Shaping a minibinder against a bAvd-like protein

The surface covered by the starting minibinder lay mostly along one helix of the target, a bAvd-like domain-containing protein from the Parcubacteria group. Aromatic and aliphatic side chains ran down this face, with polar ones among them. All structures and binding changes described here were predicted by computation, and none was checked by experiment.

Target sequence: MARYDHTPIFQKAYILTVNVYKATSNFKREYKYTLGEKTKLLCNDLLDLIVVVNSAENKLELLEKLNNKLETLRIHLRLAFDLKAISRGQLGELNRQIEEIGRQIGGWQKWAHR

Starting binder sequence: SSPKLSFKEFFNPRFMSYLHELFEDYLSGMSKSEIARKVEEAYARGEISEDQMRFALEVVRAVQ

Backbone model:
């Protein structure tokens, strides 16, 4: 394969980012500018890493960082649910989107191992 | 079918700014139907490519 197409993973990450921004916009003040802000910044980091990985020489290291950011995001969303900042339905849908991105990272990792 | 664009050519600054505008429209409460119409109209005006329109429409469909 000549090049991995990362347009699909970027699209999924962009959709996730929009959904996180929407969900956090409704947070109570107590955690809107703390947990909410950190959660949004994690999404921004995901998008930034996806852009960088394709041109990087050490793709596997950056893909592992991407996985770590995704797991950190999952933890933040679970906390948001435990604090009742998001509903169980919102958590389930956001986790489904995270799982899809995780599958695409796995495919990218397999391609990069070649 | 159109020639495939590189990642940077597809996500050029103009298209990224366009996505940001749709993002802000969504967050401000604009309906998904109206955002989708805006995307189709932008394509009709030649402001975005067919592939960029399909990308944006999928984003609109998939957001909560």
């Amino acid at each position: 394969m000549a090049r991995y197409d990362h347009t699909p993973i970027f699209q999924k990450a962009y959709i996730l980012t929009v959904n996180v921004y929407k969900a956090t916009s409704n947070f109570k003040r107590e955690y809107k500018y703390t947990l909410g802000e950190k959660t949004k910044l994690l999404c921004n980091d995901l998008l930034d890493l996806i852009v960088v990985v394709n041109s990087a020489e050490n793709k596997l290291e950056l893909l592992e960082k991407l996985n770590n950011k995704l797991e950190t995001l999952r933890i933040h969303l679970r906390l948001a649910f435990d604090l009742k900042a998001i509903s169980r339905g919102q958590l389930g849908e956001l986790n489904r989107q995270i799982e899809e991105i995780g599958r695409q990272i796995g495919g990218w990792q397999k391609w990069a191992h070649r | 079918s159109s020639p495939k664009l590189s990642f940077k050519e597809f996500f050029n600054p103009r298209f990224m700014s366009y996505l940001h505008e749709l993002f802000e429209d969504y967050l401000s409460g604009m309906s998904k139907s109206e955002i989708a119409r805006k995307v189709e109209e932008a394509y009709a005006r030649g402001e975005i490519s067919e592939d960029q329109m399909r990308f944006a429409l999928e984003v609109v469909r998939a957001v909560q």

At one end, binder F7, F11 and M16 gathered around target F10. The binder's second helix laid L19, F23, Y26 and L27 along target Y14, V18, Y21 and K22. From its fourth helix and tail, F55, E58, V59, A62, V63 and Q64 covered target T7, Q11, Y14, I15, V18 and N19. This was the first working design, and every substitution was made in the binder.

Candidate 1. L27V+A62F came out far behind in the prediction. Binder L27 had rested on target Y21 and K22, and A62 on I15, but the variant could not be placed reliably. A shorter valine may have lost reach, or a phenyl ring may have crowded I15. The working design stayed.

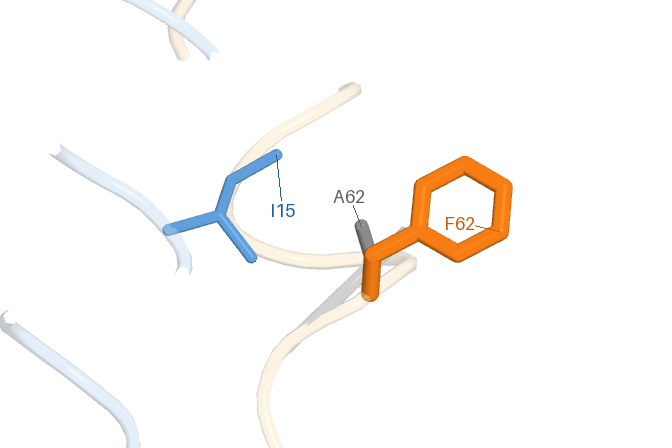
A62F beside target I15, with the old side chain gray, the new one orange and target residues blue. Dashes in these pictures mark polar contacts in a single prediction; the text follows the consensus of the predictions, so the two can differ.

Candidate 2. L19Y+E58R was predicted to bind much worse and was dropped. Binder L19 had met target Y14 through packing and a backbone hydrogen bond, while E58 lay against Q11. No dependable complex emerged, so the added bulk at 19 and the charge reversal at 58 both remained suspects.

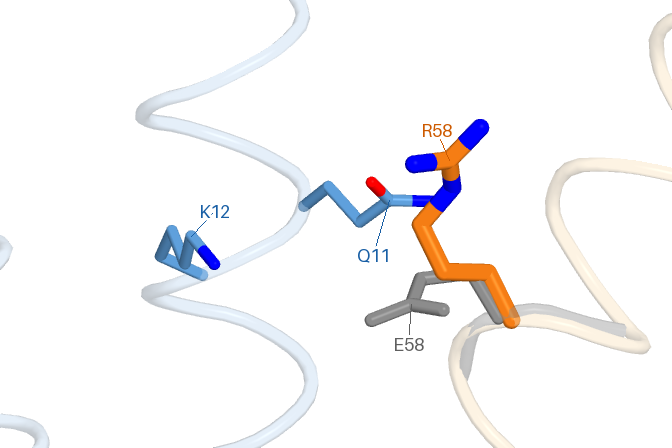
E58R with target Q11 and K12.

Candidate 3. With L27V+F55I+V59A, predicted affinity fell sharply. The original side chains had covered target Y21 and K22, T7 and Q11, and Y14 and I15, respectively. All three replacements were smaller and plausibly left gaps, though the binding mode was too uncertain to tell. None was kept.

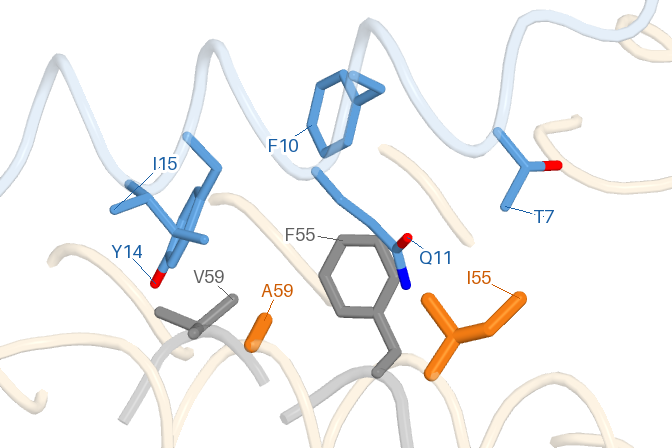
F55I and V59A with target T7, F10, Q11, Y14 and I15.

Candidate 4. S49P+V59I came out ahead in the prediction and became the working design. Binder loop position 49 made no lasting contact before or after. Isoleucine at 59 kept valine's contacts with target Y14 and I15 and also reached Q11, while binder F23 picked up T17. The extra carbon may have filled space, but proline could also have contributed by stiffening the loop.

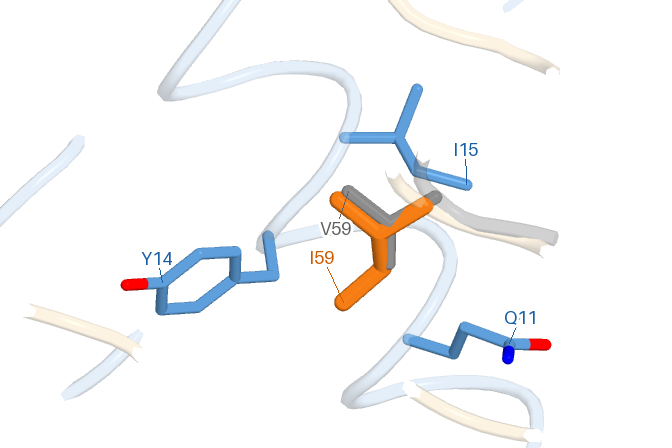
V59I with target Q11, Y14 and I15.

Candidate 5. K8D+V63L was expected to hurt considerably and was set aside. Binder K8 had only grazed target N54 and S55, and aspartate lost that touch. Leucine at 63 met V18 as valine had. Elsewhere, binder F7 left target N54 and F23 left T17, but such modest changes did not readily explain so large a fall.

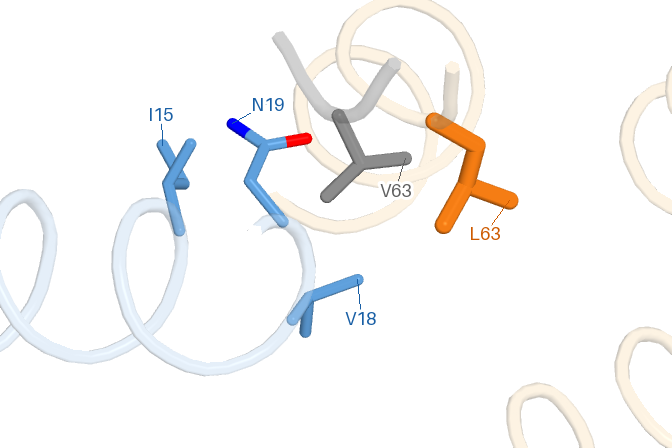
V63L with target I15, V18 and N19.

Candidate 6. F10V+L27M was predicted to bind far worse, leaving the working design unchanged. The binder's F10 had leaned on target T7, which valine did not reach. Methionine at 27 held K22 but gave up Y21. Although binder F7 gained T7, it lost N54, and target Y14 lost both its hydrogen bond with binder L19 and its contact with F23. Weakening both ends may have loosened the middle.

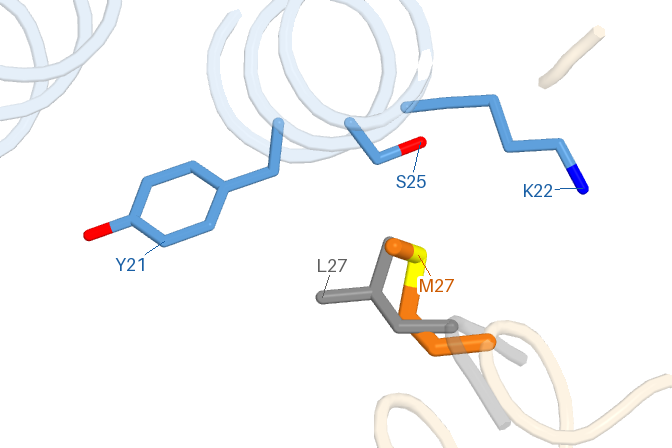
L27M with target Y21, K22 and S25.

Candidate 7. Predicted affinity dropped steeply with F11W+F55W+A62V, which was discarded. Binder F11 and F55 had flanked target T7, also meeting F10 and Q11 respectively, and A62 had faced I15. Every replacement was larger, so crowding was a reasonable guess, but no trustworthy arrangement was found to confirm it.

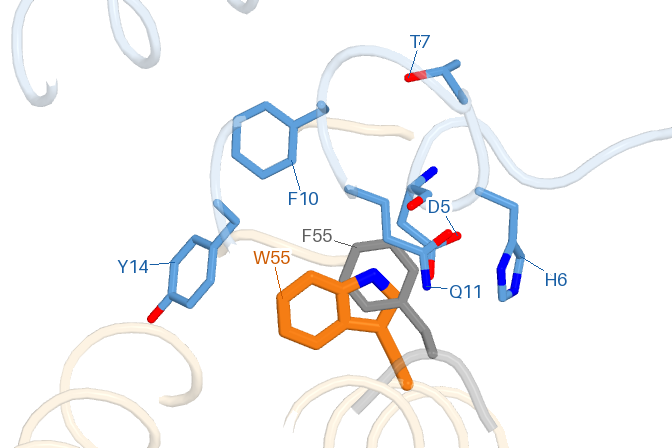
F55W with target D5, H6, T7, F10, Q11 and Y14.

Candidate 8. L19N+Y26D+I59E finished far behind in the prediction and went no further. Binder L19 and I59 had both lain against target Y14, and Y26 against V18 and K22. The new contacts could not be established. Polar and charged groups are costly to bury, which probably made them poor partners for this largely nonpolar strip.

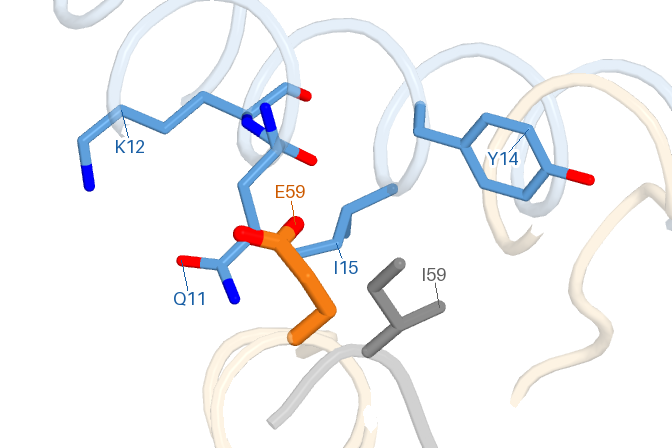
I59E with target Q11, K12, Y14 and I15, the variant laid onto the earlier design's pose.

Candidate 9. F7H+F11I was predicted to bind better and became the working design. Binder F7 had touched target H6, F10, I50, V51 and N54, whereas histidine met only D5. Isoleucine at 11 kept F10 and released T7. Meanwhile binder M16 reached V51 and H20 packed and hydrogen-bonded with Y14, though F23 lost T17 and Y21. Since the substituted positions themselves lost contacts, the gain may have come from the binder settling differently.

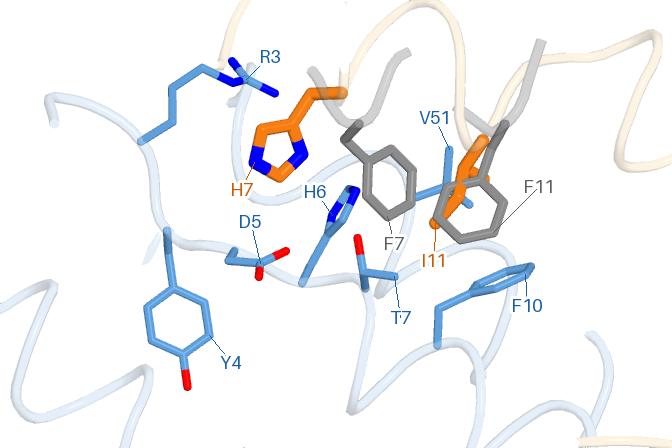
F7H and F11I with target R3, Y4, D5, H6, T7, F10 and V51.

Candidate 10. I11F+I59T came out a long way behind in the prediction and was not adopted. Phenylalanine at 11 regained target T7. Threonine at 59 stayed on Y14 and I15 and formed a hydrogen bond to Q11, as did binder E58. However, binder M16 lost V51. The new hydrogen bonds were evidently not enough, and the contacts left the size of the loss unexplained.

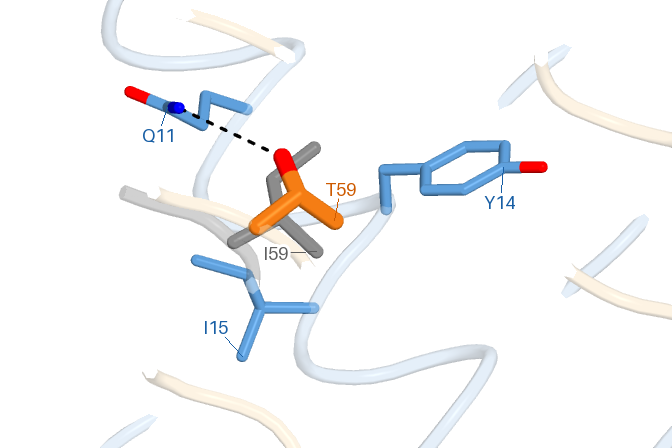
I59T with target Q11, Y14 and I15.

Candidate 11. F23Q+A62V was expected to hurt badly, and the working design stood. Binder F23 had spanned target Y14 and V18, with A62 against I15. The variant found no convincing position. Glutamine removed a central nonpolar ring, while branched valine suits a helix less well than alanine, and either could have mattered.

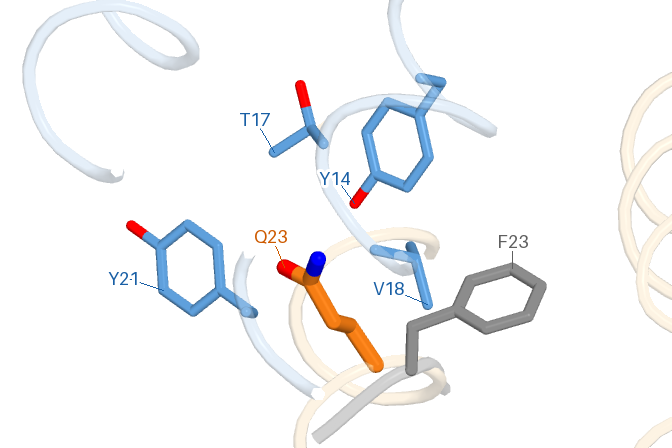
F23Q with target Y14, T17, V18 and Y21, the variant laid onto the earlier design's pose.

Candidate 12. For I11V+L19K+Q64M, predicted affinity fell heavily, and all three were dropped. Binder I11 had touched target F10, L19 had met Y14, and Q64 had made backbone hydrogen bonds with N19 and K22. With the complex unresolved, a charge in place of leucine beside Y14 was only one possible cause.

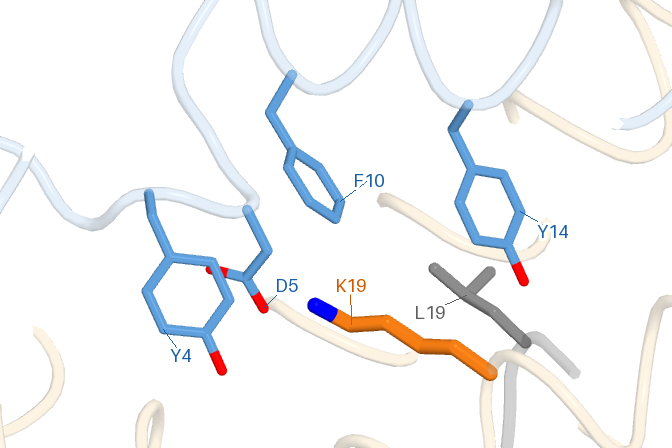
L19K with target Y4, D5, F10 and Y14.

Candidate 13. I59V+V63F was predicted to bind much worse and was rejected. Binder I59 had covered target Q11, Y14 and I15, and V63 had sat against I15 and V18. No reliable placement survived. Valine at 59 had been accommodated in the starting design, which cast more suspicion on the bulky ring at 63 without isolating it.

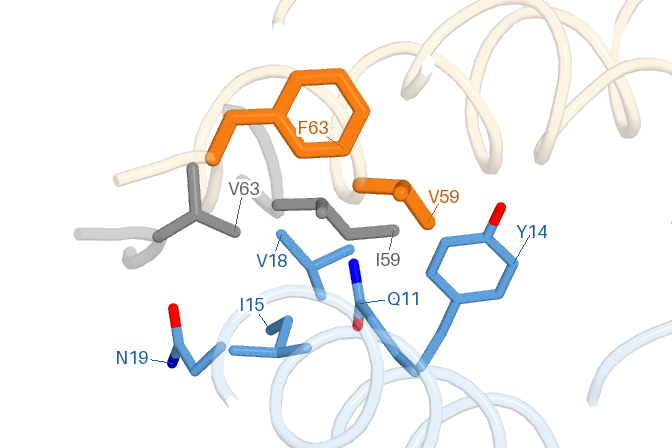
I59V and V63F with target Q11, Y14, I15, V18 and N19.

Candidate 14. I11F+H20R landed far behind in the prediction and was not kept. Arginine at 20 only brushed target Y14, giving up histidine's hydrogen bonds, and binder Y26 lost its hydrogen bond to K22. As in candidate 10, phenylalanine at 11 regained T7 while binder M16 lost V51. The repetition suggested that isoleucine suited this design better, although neither candidate changed it alone.

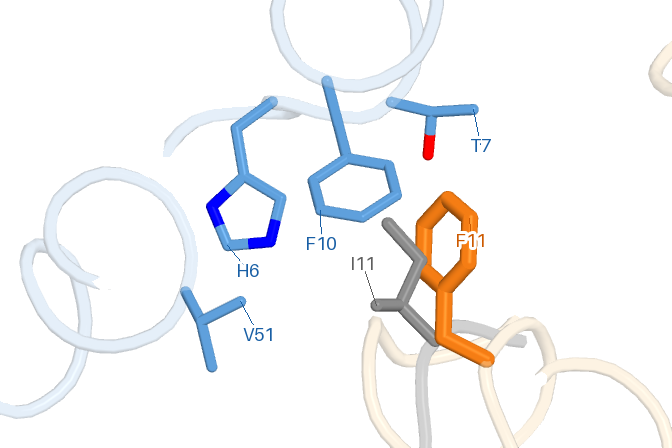
I11F with target H6, T7, F10 and V51.

Candidate 15. F10N+L19K brought a large fall in predicted affinity and was abandoned. Binder F10 had covered target T7, and L19 had covered Y14. Both nonpolar side chains became polar, probably at the expense of packing, but the modelled complex was too doubtful to show how.

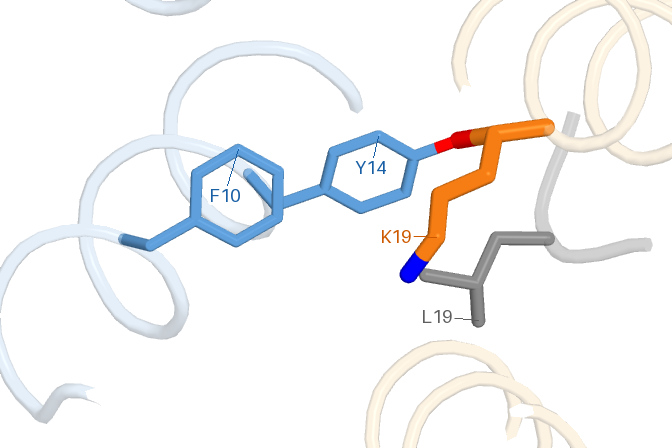
L19K with target F10 and Y14.

Candidate 16. M16L+H20F+Y26Q was predicted to bind far worse, so the working design remained. Leucine at 16 lost target F10 and V51, and phenylalanine at 20 lost Y14. Glutamine at 26 kept V18 but let go of K22, as did binder L27. Binder F23 gained T17, Y21 and a backbone hydrogen bond with Y14, apparently too little to compensate.

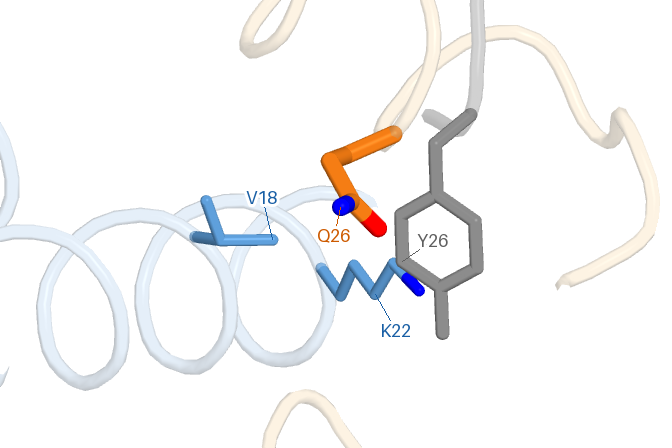
Y26Q with target V18 and K22.

Candidate 17. With H7F+Y26L+I59T, predicted affinity rose, and this became the working design. Phenylalanine at 7 left target D5 for H6, T7, F10 and V51. Leucine at 26 kept V18 and had a backbone hydrogen bond with K22. Threonine at 59 hydrogen-bonded to Q11 and stayed on Y14, releasing I15. Binder L19 gained F10, and L22 and F23 made new contacts with Y14, though H20 lost its hydrogen bonds there and M16 lost V51. Broader nonpolar packing may have driven the gain. Threonine had also appeared in candidate 10, so its value remained uncertain.

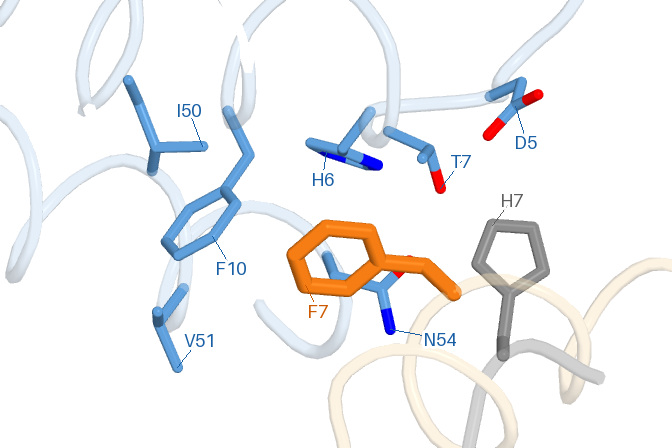
H7F with target D5, H6, T7, F10, I50, V51 and N54.

Candidate 18. F23Y+E58D+A62G came out far behind in the prediction and was discarded. Binder F23 had lain across target Y14, T17, V18 and Y21, E58 had hydrogen-bonded to Q11, and A62 had touched I15. The variant had no credible docked position. A buried hydroxyl, a shortened acid or a helix-weakening glycine could each have been responsible.

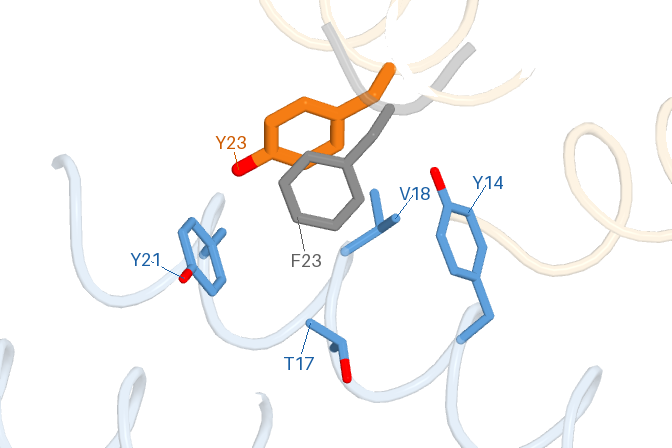
F23Y with target Y14, T17, V18 and Y21.

Candidate 17 was the best design overall. It carried F11I, Y26L, S49P and V59T relative to the start, had a confidently modelled interface, and was predicted to bind far better than the starting binder.

Final binder sequence: SSPKLSFKEFINPRFMSYLHELFEDLLSGMSKSEIARKVEEAYARGEIPEDQMRFALETVRAVQ

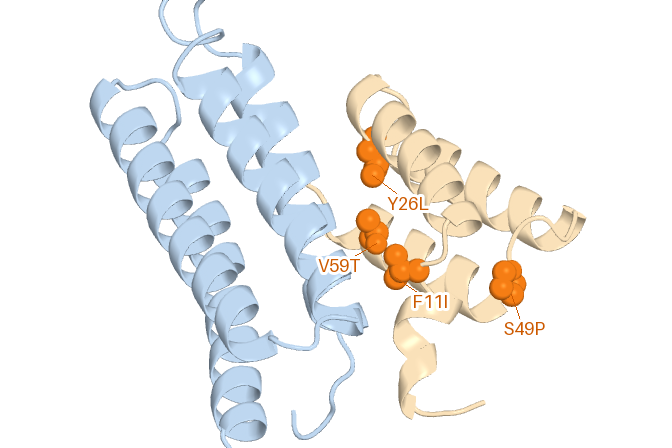
The whole final complex, with the target pale blue, the binder pale orange and side chains that differ from the start as orange spheres.

The predictions favored a continuous nonpolar cover over target F10, Y14, I15, V18 and Y21. At its center were binder L19 and F23 around Y14, with leucines at 26 and 27 continuing toward K22. Phenylalanines at binder 7, 10 and 55, together with I11 and M16, covered the end around target T7 and F10, although histidine at 7 also featured in an improved design. Target I15 and V18 appeared to suit compact partners, alanine at 62 and valine at 63. Polar groups fitted at target Q11, which hydrogen-bonded with binder E58 and T59, while isoleucine also served at 59.

The predictions disfavored designs with polar or charged replacements at binder 19 or 23, extra bulk at 62 or 63, a shortened side chain at 27, or a return to phenylalanine at 11. Because substitutions always came in groups, these preferences were inferences from combinations, and none was established for a single residue.